A nanobody against the FAD assembly factor SdhE

The surface that the nanobody covered on SdhE, an FAD assembly factor from Alphaproteobacteria, comprised a basic helix near the N-terminus, the loop following it, and an acidic patch on another helix. All structures and outcomes here were computed, and none was tested experimentally.

Target sequence: MNATNALEIRRKRLMFRSAYRGMKELDLVIGAFSQAYVQGFDADALREYEAILDVPDSDLMDWLCGRSPVPAAMDTPTMRLLMNFDYVKTLR

Starting nanobody: DVQLVESGGGLVQPGGSLRLSCAASGRISRIFAVGWFRQAPGKEREFVVAINRGGLTLDAVSLEGRFTISRDNAKNTVYLQINSLRPEDTAVYYCASVLKVTRDFWSNPGAWDYWGQGTLVTVSS

Backbone model:
Amino acid sequence: MNATNALEIRRKRLMFRSAYRGMKELDLVIGAFSQAYVQGFDADALREYEAILDVPDSDLMDWLCGRSPVPAAMDTPTMRLLMNFDYVKTLR
Amino acid sequence: DVQLVESGGGLVQPGGSLRLSCAASGRISRIFAVGWFRQAPGKEREFVVAINRGGLTLDAVSLEGRFTISRDNAKNTVYLQINSLRPEDTAVYYCASVLKVTRDFWSNPGAWDYWGQGTLVTVSS
């Protein structure tokens, strides 16, 4: 399996995880974001995005809405891309 | 609770095809994904394929696309189409559902919340 195929498998797995996670507003945000960006992510962005998907939904929603600051450990280029996604900006 | 009932297993010839069904009932509105695992004699249960609420599918890379999952939302039923059957496909096939996905859920049967009883597929010579 070459590096390109490995990235495509990781993208497919993360797209699968991004859809309809059970919290309605978060599902819309994460679904739209993943469709817009994940196919273009390199290995570093995929790693950063996987960490975002591991965050409990309520914590993630608090960050997206501006109720709590993004922790320094999660302040990655991919997290900043998500925070600046047009739909996410409307939540604040 | 969720109940899953598999059907469609049986004896088939090599090169044949088979369609398995998984009917879901109970509190199914919160199910994130439904999938299929299989367990051959003496082997660990292994992931085959899954479909999520959005209709995206994820399959085991080693199975090379011979296994196709589909869903009929009106019947709350998920199907597994198995093509080009080989003797190594002989196994008990289990339908499973999961409420919340975690990292590597496709390789970890313990991450799946509800299971059917299984349906036997035998591929003979």

Numbering is sequential along each chain, not by an antibody scheme. In the starting model, the binder's F32, A33, A50, N52, L56, L58 and F105 surrounded target F16. Binder R53 lay against target Y20 and binder W106 against target R13, while the binder's D59 and R103 made salt bridges. Each mutant was built from the best design so far, the incumbent, and compared with it.

1. With L58R, predicted binding went down sharply. This CDR2 leucine had rested against target K12, R13 and F16, whereas the mutant could not be placed on the target with confidence. Arginine probably brought an unwelcome positive charge between two basic residues, where leucine had offered plain hydrocarbon.

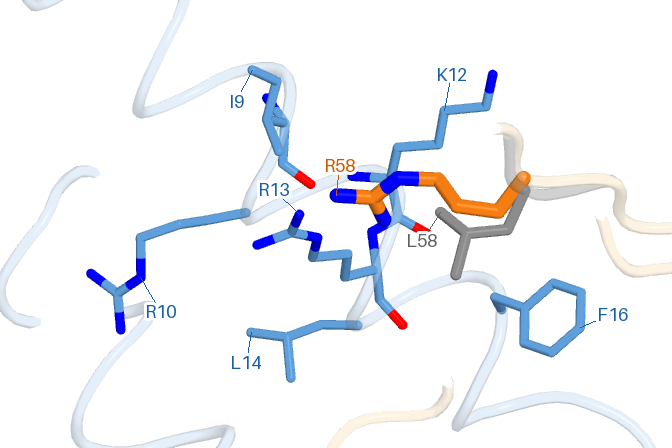
L58R laid onto the earlier design's pose near target K12, R13 and F16, with the old side chain gray, the new one orange and target residues blue. The close-ups each come from a single predicted structure, whose polar contacts are dashed; a bond that most other predictions lack is treated as absent in the text.

2. In the R103K mutant, the modelled association was weaker than in the incumbent. The CDR3 arginine had formed salt bridges with target E50 and D54, despite lying near the like-charged R17. Lysine still touched E50 but made neither bridge, suggesting that the reach and breadth of the guanidinium group mattered beyond its charge.

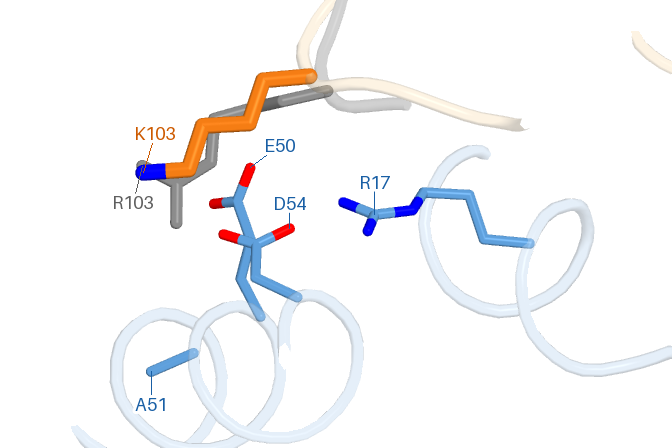
R103K with target R17, E50 and D54.

3. Following V98L, the complex showed improved predicted binding. Neither valine nor leucine at this CDR3 position touched the target consistently, so the contacts did not explain the gain, although the larger side chain may have supported the loop. This mutant became the incumbent.

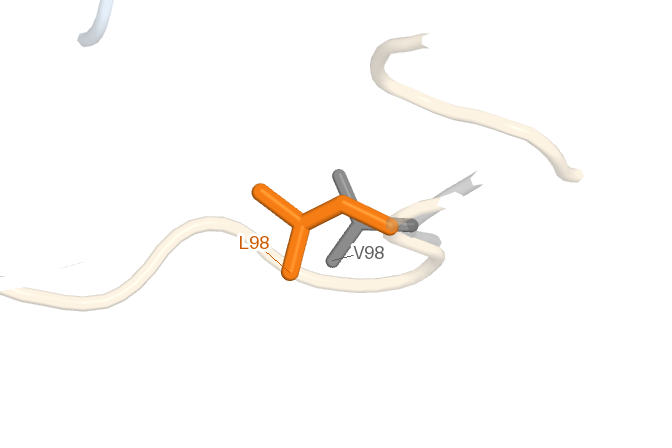
V98L, with no target residue close enough to be drawn.

4. K100R+W106Y seemed not to matter for computed binding. In CDR3, position 100 made no lasting target contact with either side chain, while tyrosine at 106 kept the tryptophan's contact with target R13 and added a hydrogen bond to it. The extra bond brought no evident benefit in this pairing, and neither substitution was kept.

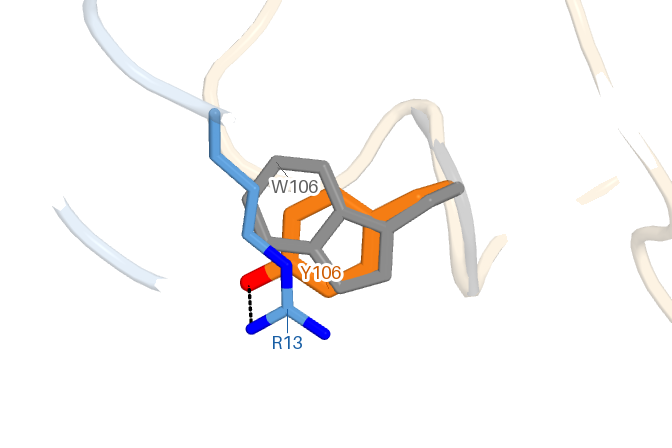
W106Y with target R13.

5. V101T, compared with the incumbent, produced roughly equivalent predicted binding. The CDR3 valine had leaned on target R17, and the similarly shaped threonine did so too, adding a hydrogen bond. Binder R103 also no longer sat close to R17. Perhaps the cost of taking a hydroxyl out of water offset these changes. Valine stayed.

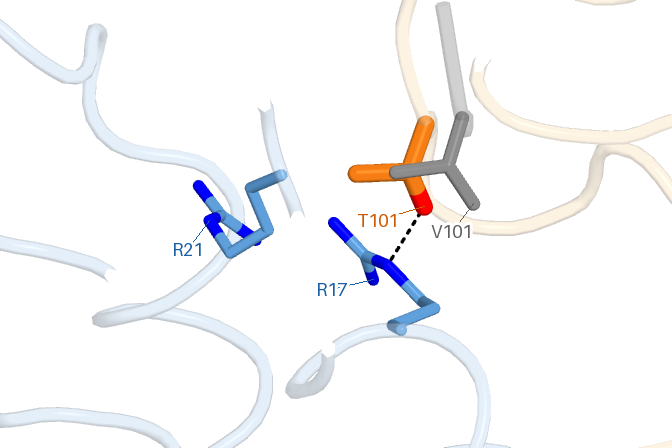
V101T with target R17 and R21.

6. Predicted binding after G54W was greatly reduced. The CDR2 glycine had only grazed target Y20, and with tryptophan the model found no reliable binding arrangement. There may have been too little room beside the target loop, or CDR2 may have needed a backbone conformation that glycine adopts most easily.

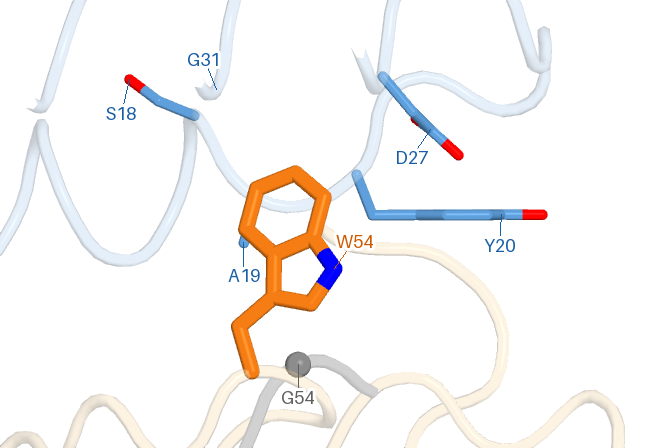
G54W with target A19, Y20 and neighboring residues.

7. With L56F+L58W, computed binding fell steeply. Both CDR2 leucines had touched target F16, and L58 had also reached K12 and R13. The mutant had no dependable placement. Two larger rings may have overcrowded this stretch of helix, though neither could be blamed individually.

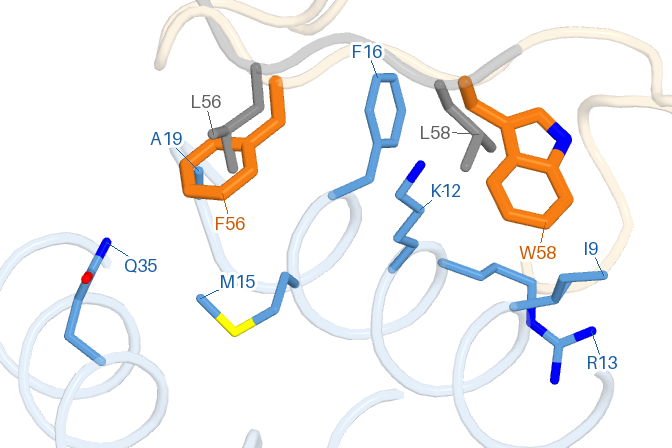
L56F+L58W with target K12, R13, M15 and F16.

8. In the A50M+R53M mutant, the predicted association was far weaker than in the incumbent. Within CDR2, A50 had sat against target F16 and R53 against Y20, and the mutant's position on the target was uncertain. Methionine may have crowded the space alanine left for F16, but the loss of arginine could also have contributed.

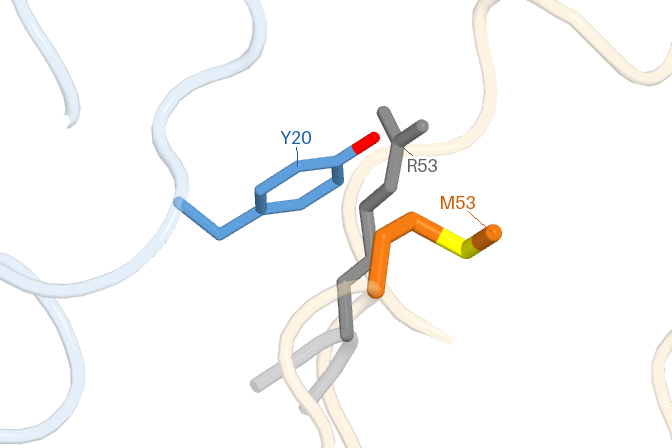
R53M with target Y20.

9. Following W106H, the modelled complex showed improved binding. Histidine preserved this CDR3 position's contact with target R13, and the neighboring binder F105 gained a contact with target R17. The compact ring may have let the loop settle against the helix in a way that tryptophan and tyrosine had not. W106H joined V98L in the incumbent.

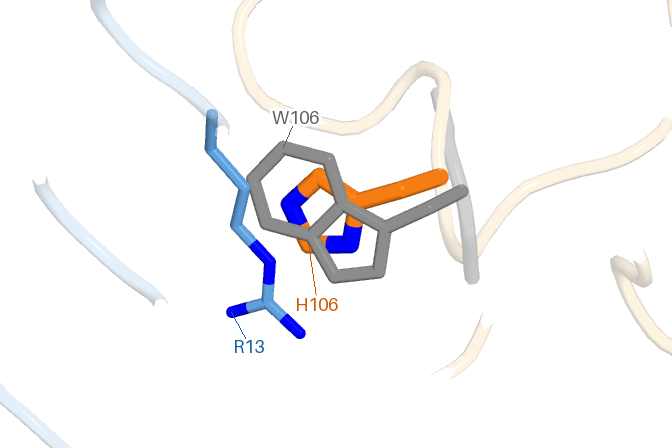
W106H with target R13.

10. I51T+R53E seemed to hurt predicted binding. In CDR2, position 51 still only brushed target F16, and glutamate at 53 lay against Y20 as arginine had. However, binder F32 in CDR1 lost its contact with target R21. The charge reversal or the more polar residue at 51 may have shifted the loops, and the pair was dropped.

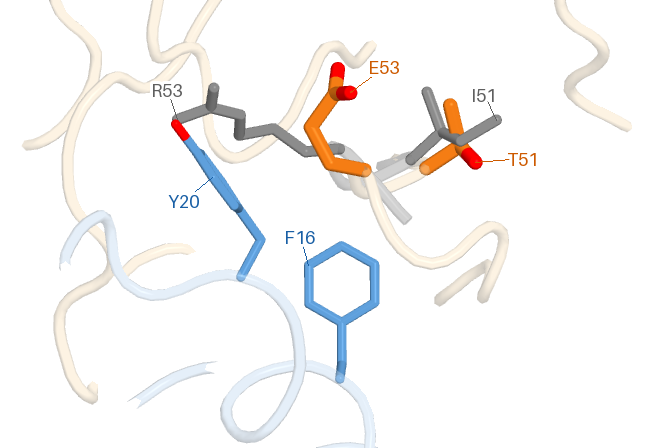
I51T+R53E with target F16 and Y20.

11. L56G+L58E, set against the incumbent, produced much looser predicted binding. Binder L56 had covered target M15 and F16, and L58 had covered K12, R13 and F16. No convincing complex emerged for the mutant. Glutamate might seem a good partner for the basic helix, but the two substitutions together removed much of the hydrophobic cover around F16, which probably counted for more.

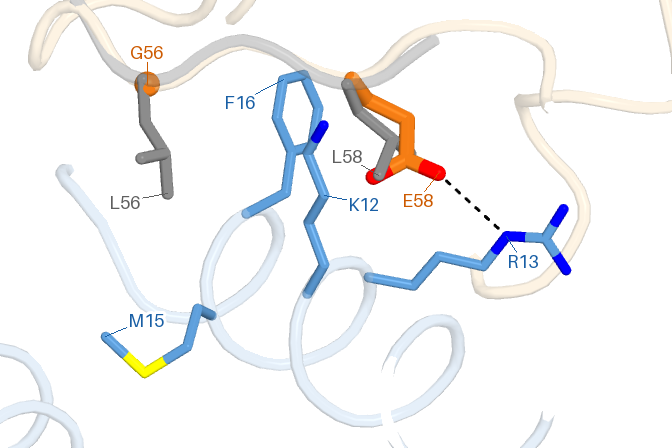
L56G+L58E with target K12, R13, M15 and F16.

12. Binding after G54V+T57H was predicted to be reduced. In CDR2, valine at 54 touched target A19 where glycine had skimmed Y20, and histidine at 57 remained as marginal to F16 as threonine had been. The new contact did not pay off, and this mutant alone could not show which substitution was responsible.

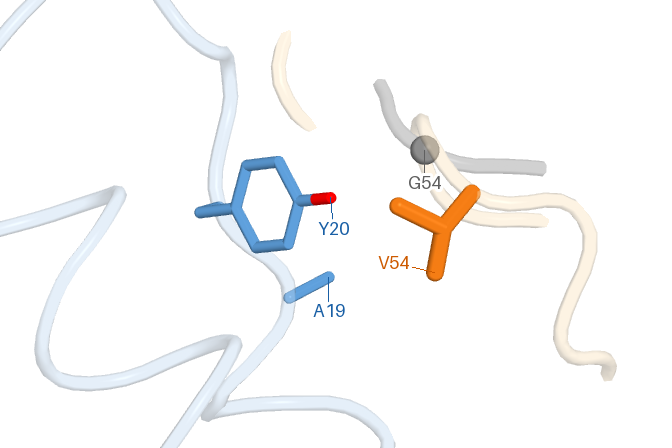
G54V with target A19 and Y20.

13. With N52D+R103E, predicted binding dropped heavily. N52 in CDR2 had touched target F16 and hydrogen-bonded to its backbone, while R103 in CDR3 had paired with E50 and D54. The mutant could not be docked reliably. Aspartate lacks asparagine's side-chain hydrogen-bond donor, and glutamate would have faced an acidic patch, so either could have done the damage.

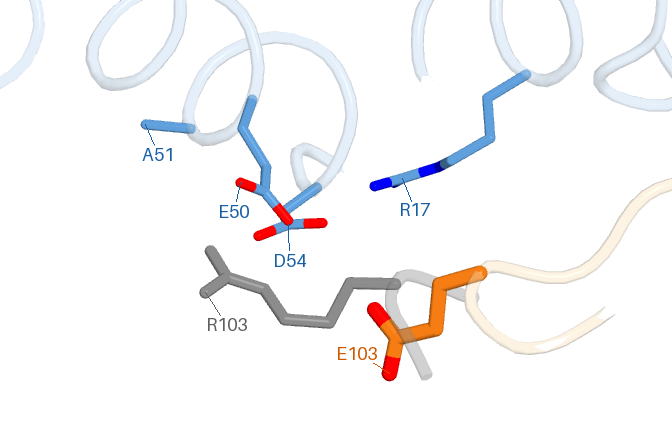
R103E with target R17, E50 and D54.

14. In the V34I+L58F mutant, the computed association was stronger than in the incumbent. Position 34 in CDR1 made no persistent target contact before or after. Phenylalanine at 58 retained target K12, R13 and F16 and reached I9 as well. Binder D59 regained a salt bridge to K12 that had lapsed since the start, and F105 picked up R13, although R103 lost its bridge to E50. A flat, uncharged ring plausibly suited the helix face, but its share of the gain was not isolated. Both substitutions were carried forward.

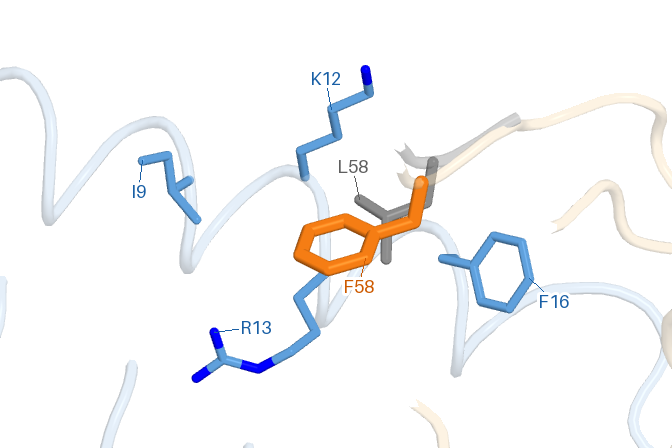
L58F with target I9, K12, R13 and F16.

15. Following G54V alone, the complex showed severely impaired predicted binding. Valine again exchanged glycine's glancing contact with target Y20 for one with A19. In this incumbent, the substitution was enough to do harm by itself. Taken with G54W, this suggested that CDR2 needed glycine's small size or backbone freedom here.

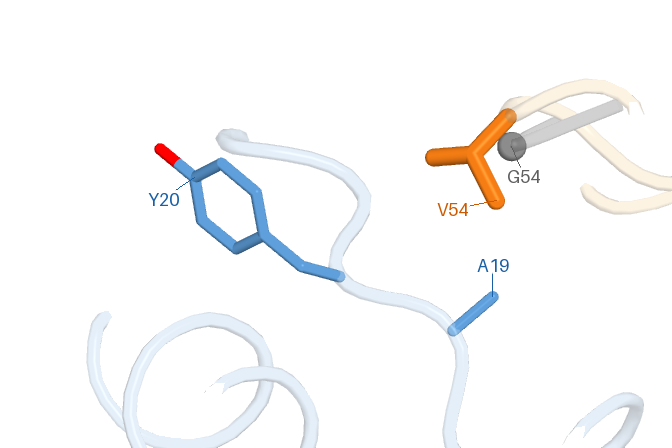
G54V with target A19 and Y20.

16. F105L seemed to hurt modelled binding badly. The CDR3 phenylalanine had spanned target R13, F16 and R17, whereas leucine reached only F16. A new contact between binder V101 and target R21 did not compensate. The aromatic face probably served the two arginines in a way that a smaller aliphatic side chain could not.

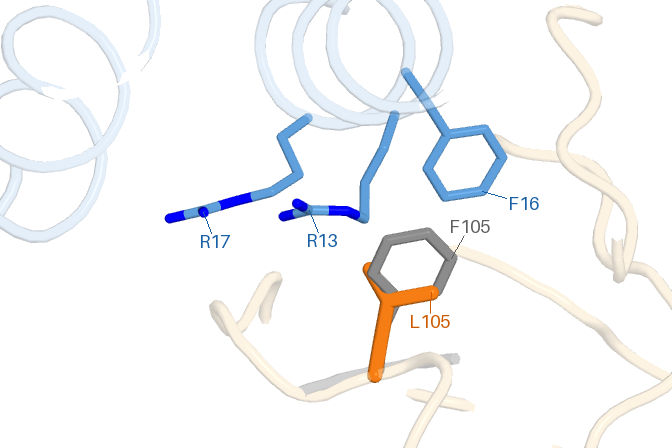
F105L with target R13, F16 and R17.

The best design overall was mutant 14, carrying V34I+L58F+V98L+W106H. It was predicted to bind far better than the starting nanobody, although confidence in its interface was only moderate.

Final nanobody: DVQLVESGGGLVQPGGSLRLSCAASGRISRIFAIGWFRQAPGKEREFVVAINRGGLTFDAVSLEGRFTISRDNAKNTVYLQINSLRPEDTAVYYCASLLKVTRDFHSNPGAWDYWGQGTLVTVSS

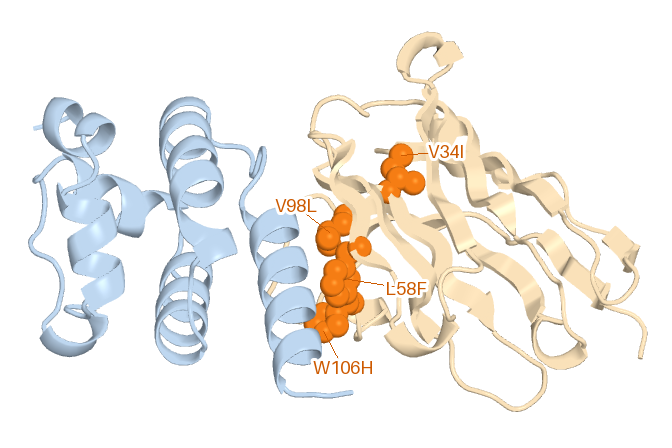
The final complex, with the target pale blue, the binder pale orange and the side chains that differ from the start shown as orange spheres.

The predictions favored a binder that enclosed target F16 and laid uncharged side chains along the basic helix around it. Phenylalanine at binder position 105 was preferred to leucine, and histidine at 106 to tryptophan. The best design also had phenylalanine at 58, leucine at 56, alanine at 50, and asparagine at 52 bonded to the F16 backbone, with F32 and R53 against target Y20. Charged partners sat at the edges, with binder D59 at target K12 and R103, preferred to lysine, at the acidic patch. Away from the contact surface, leucine was favored at 98.

The predictions argued against replacing G54, putting arginine at 58, and enlarging or stripping back positions 56 and 58 together. Mutants that introduced acidic residues at 52, 53, 58 or 103 all fared worse, though always with a second substitution present. Extra hydrogen bonds to target R13 or R17 brought no predicted gain, so close nonpolar fit appeared to matter more along this helix.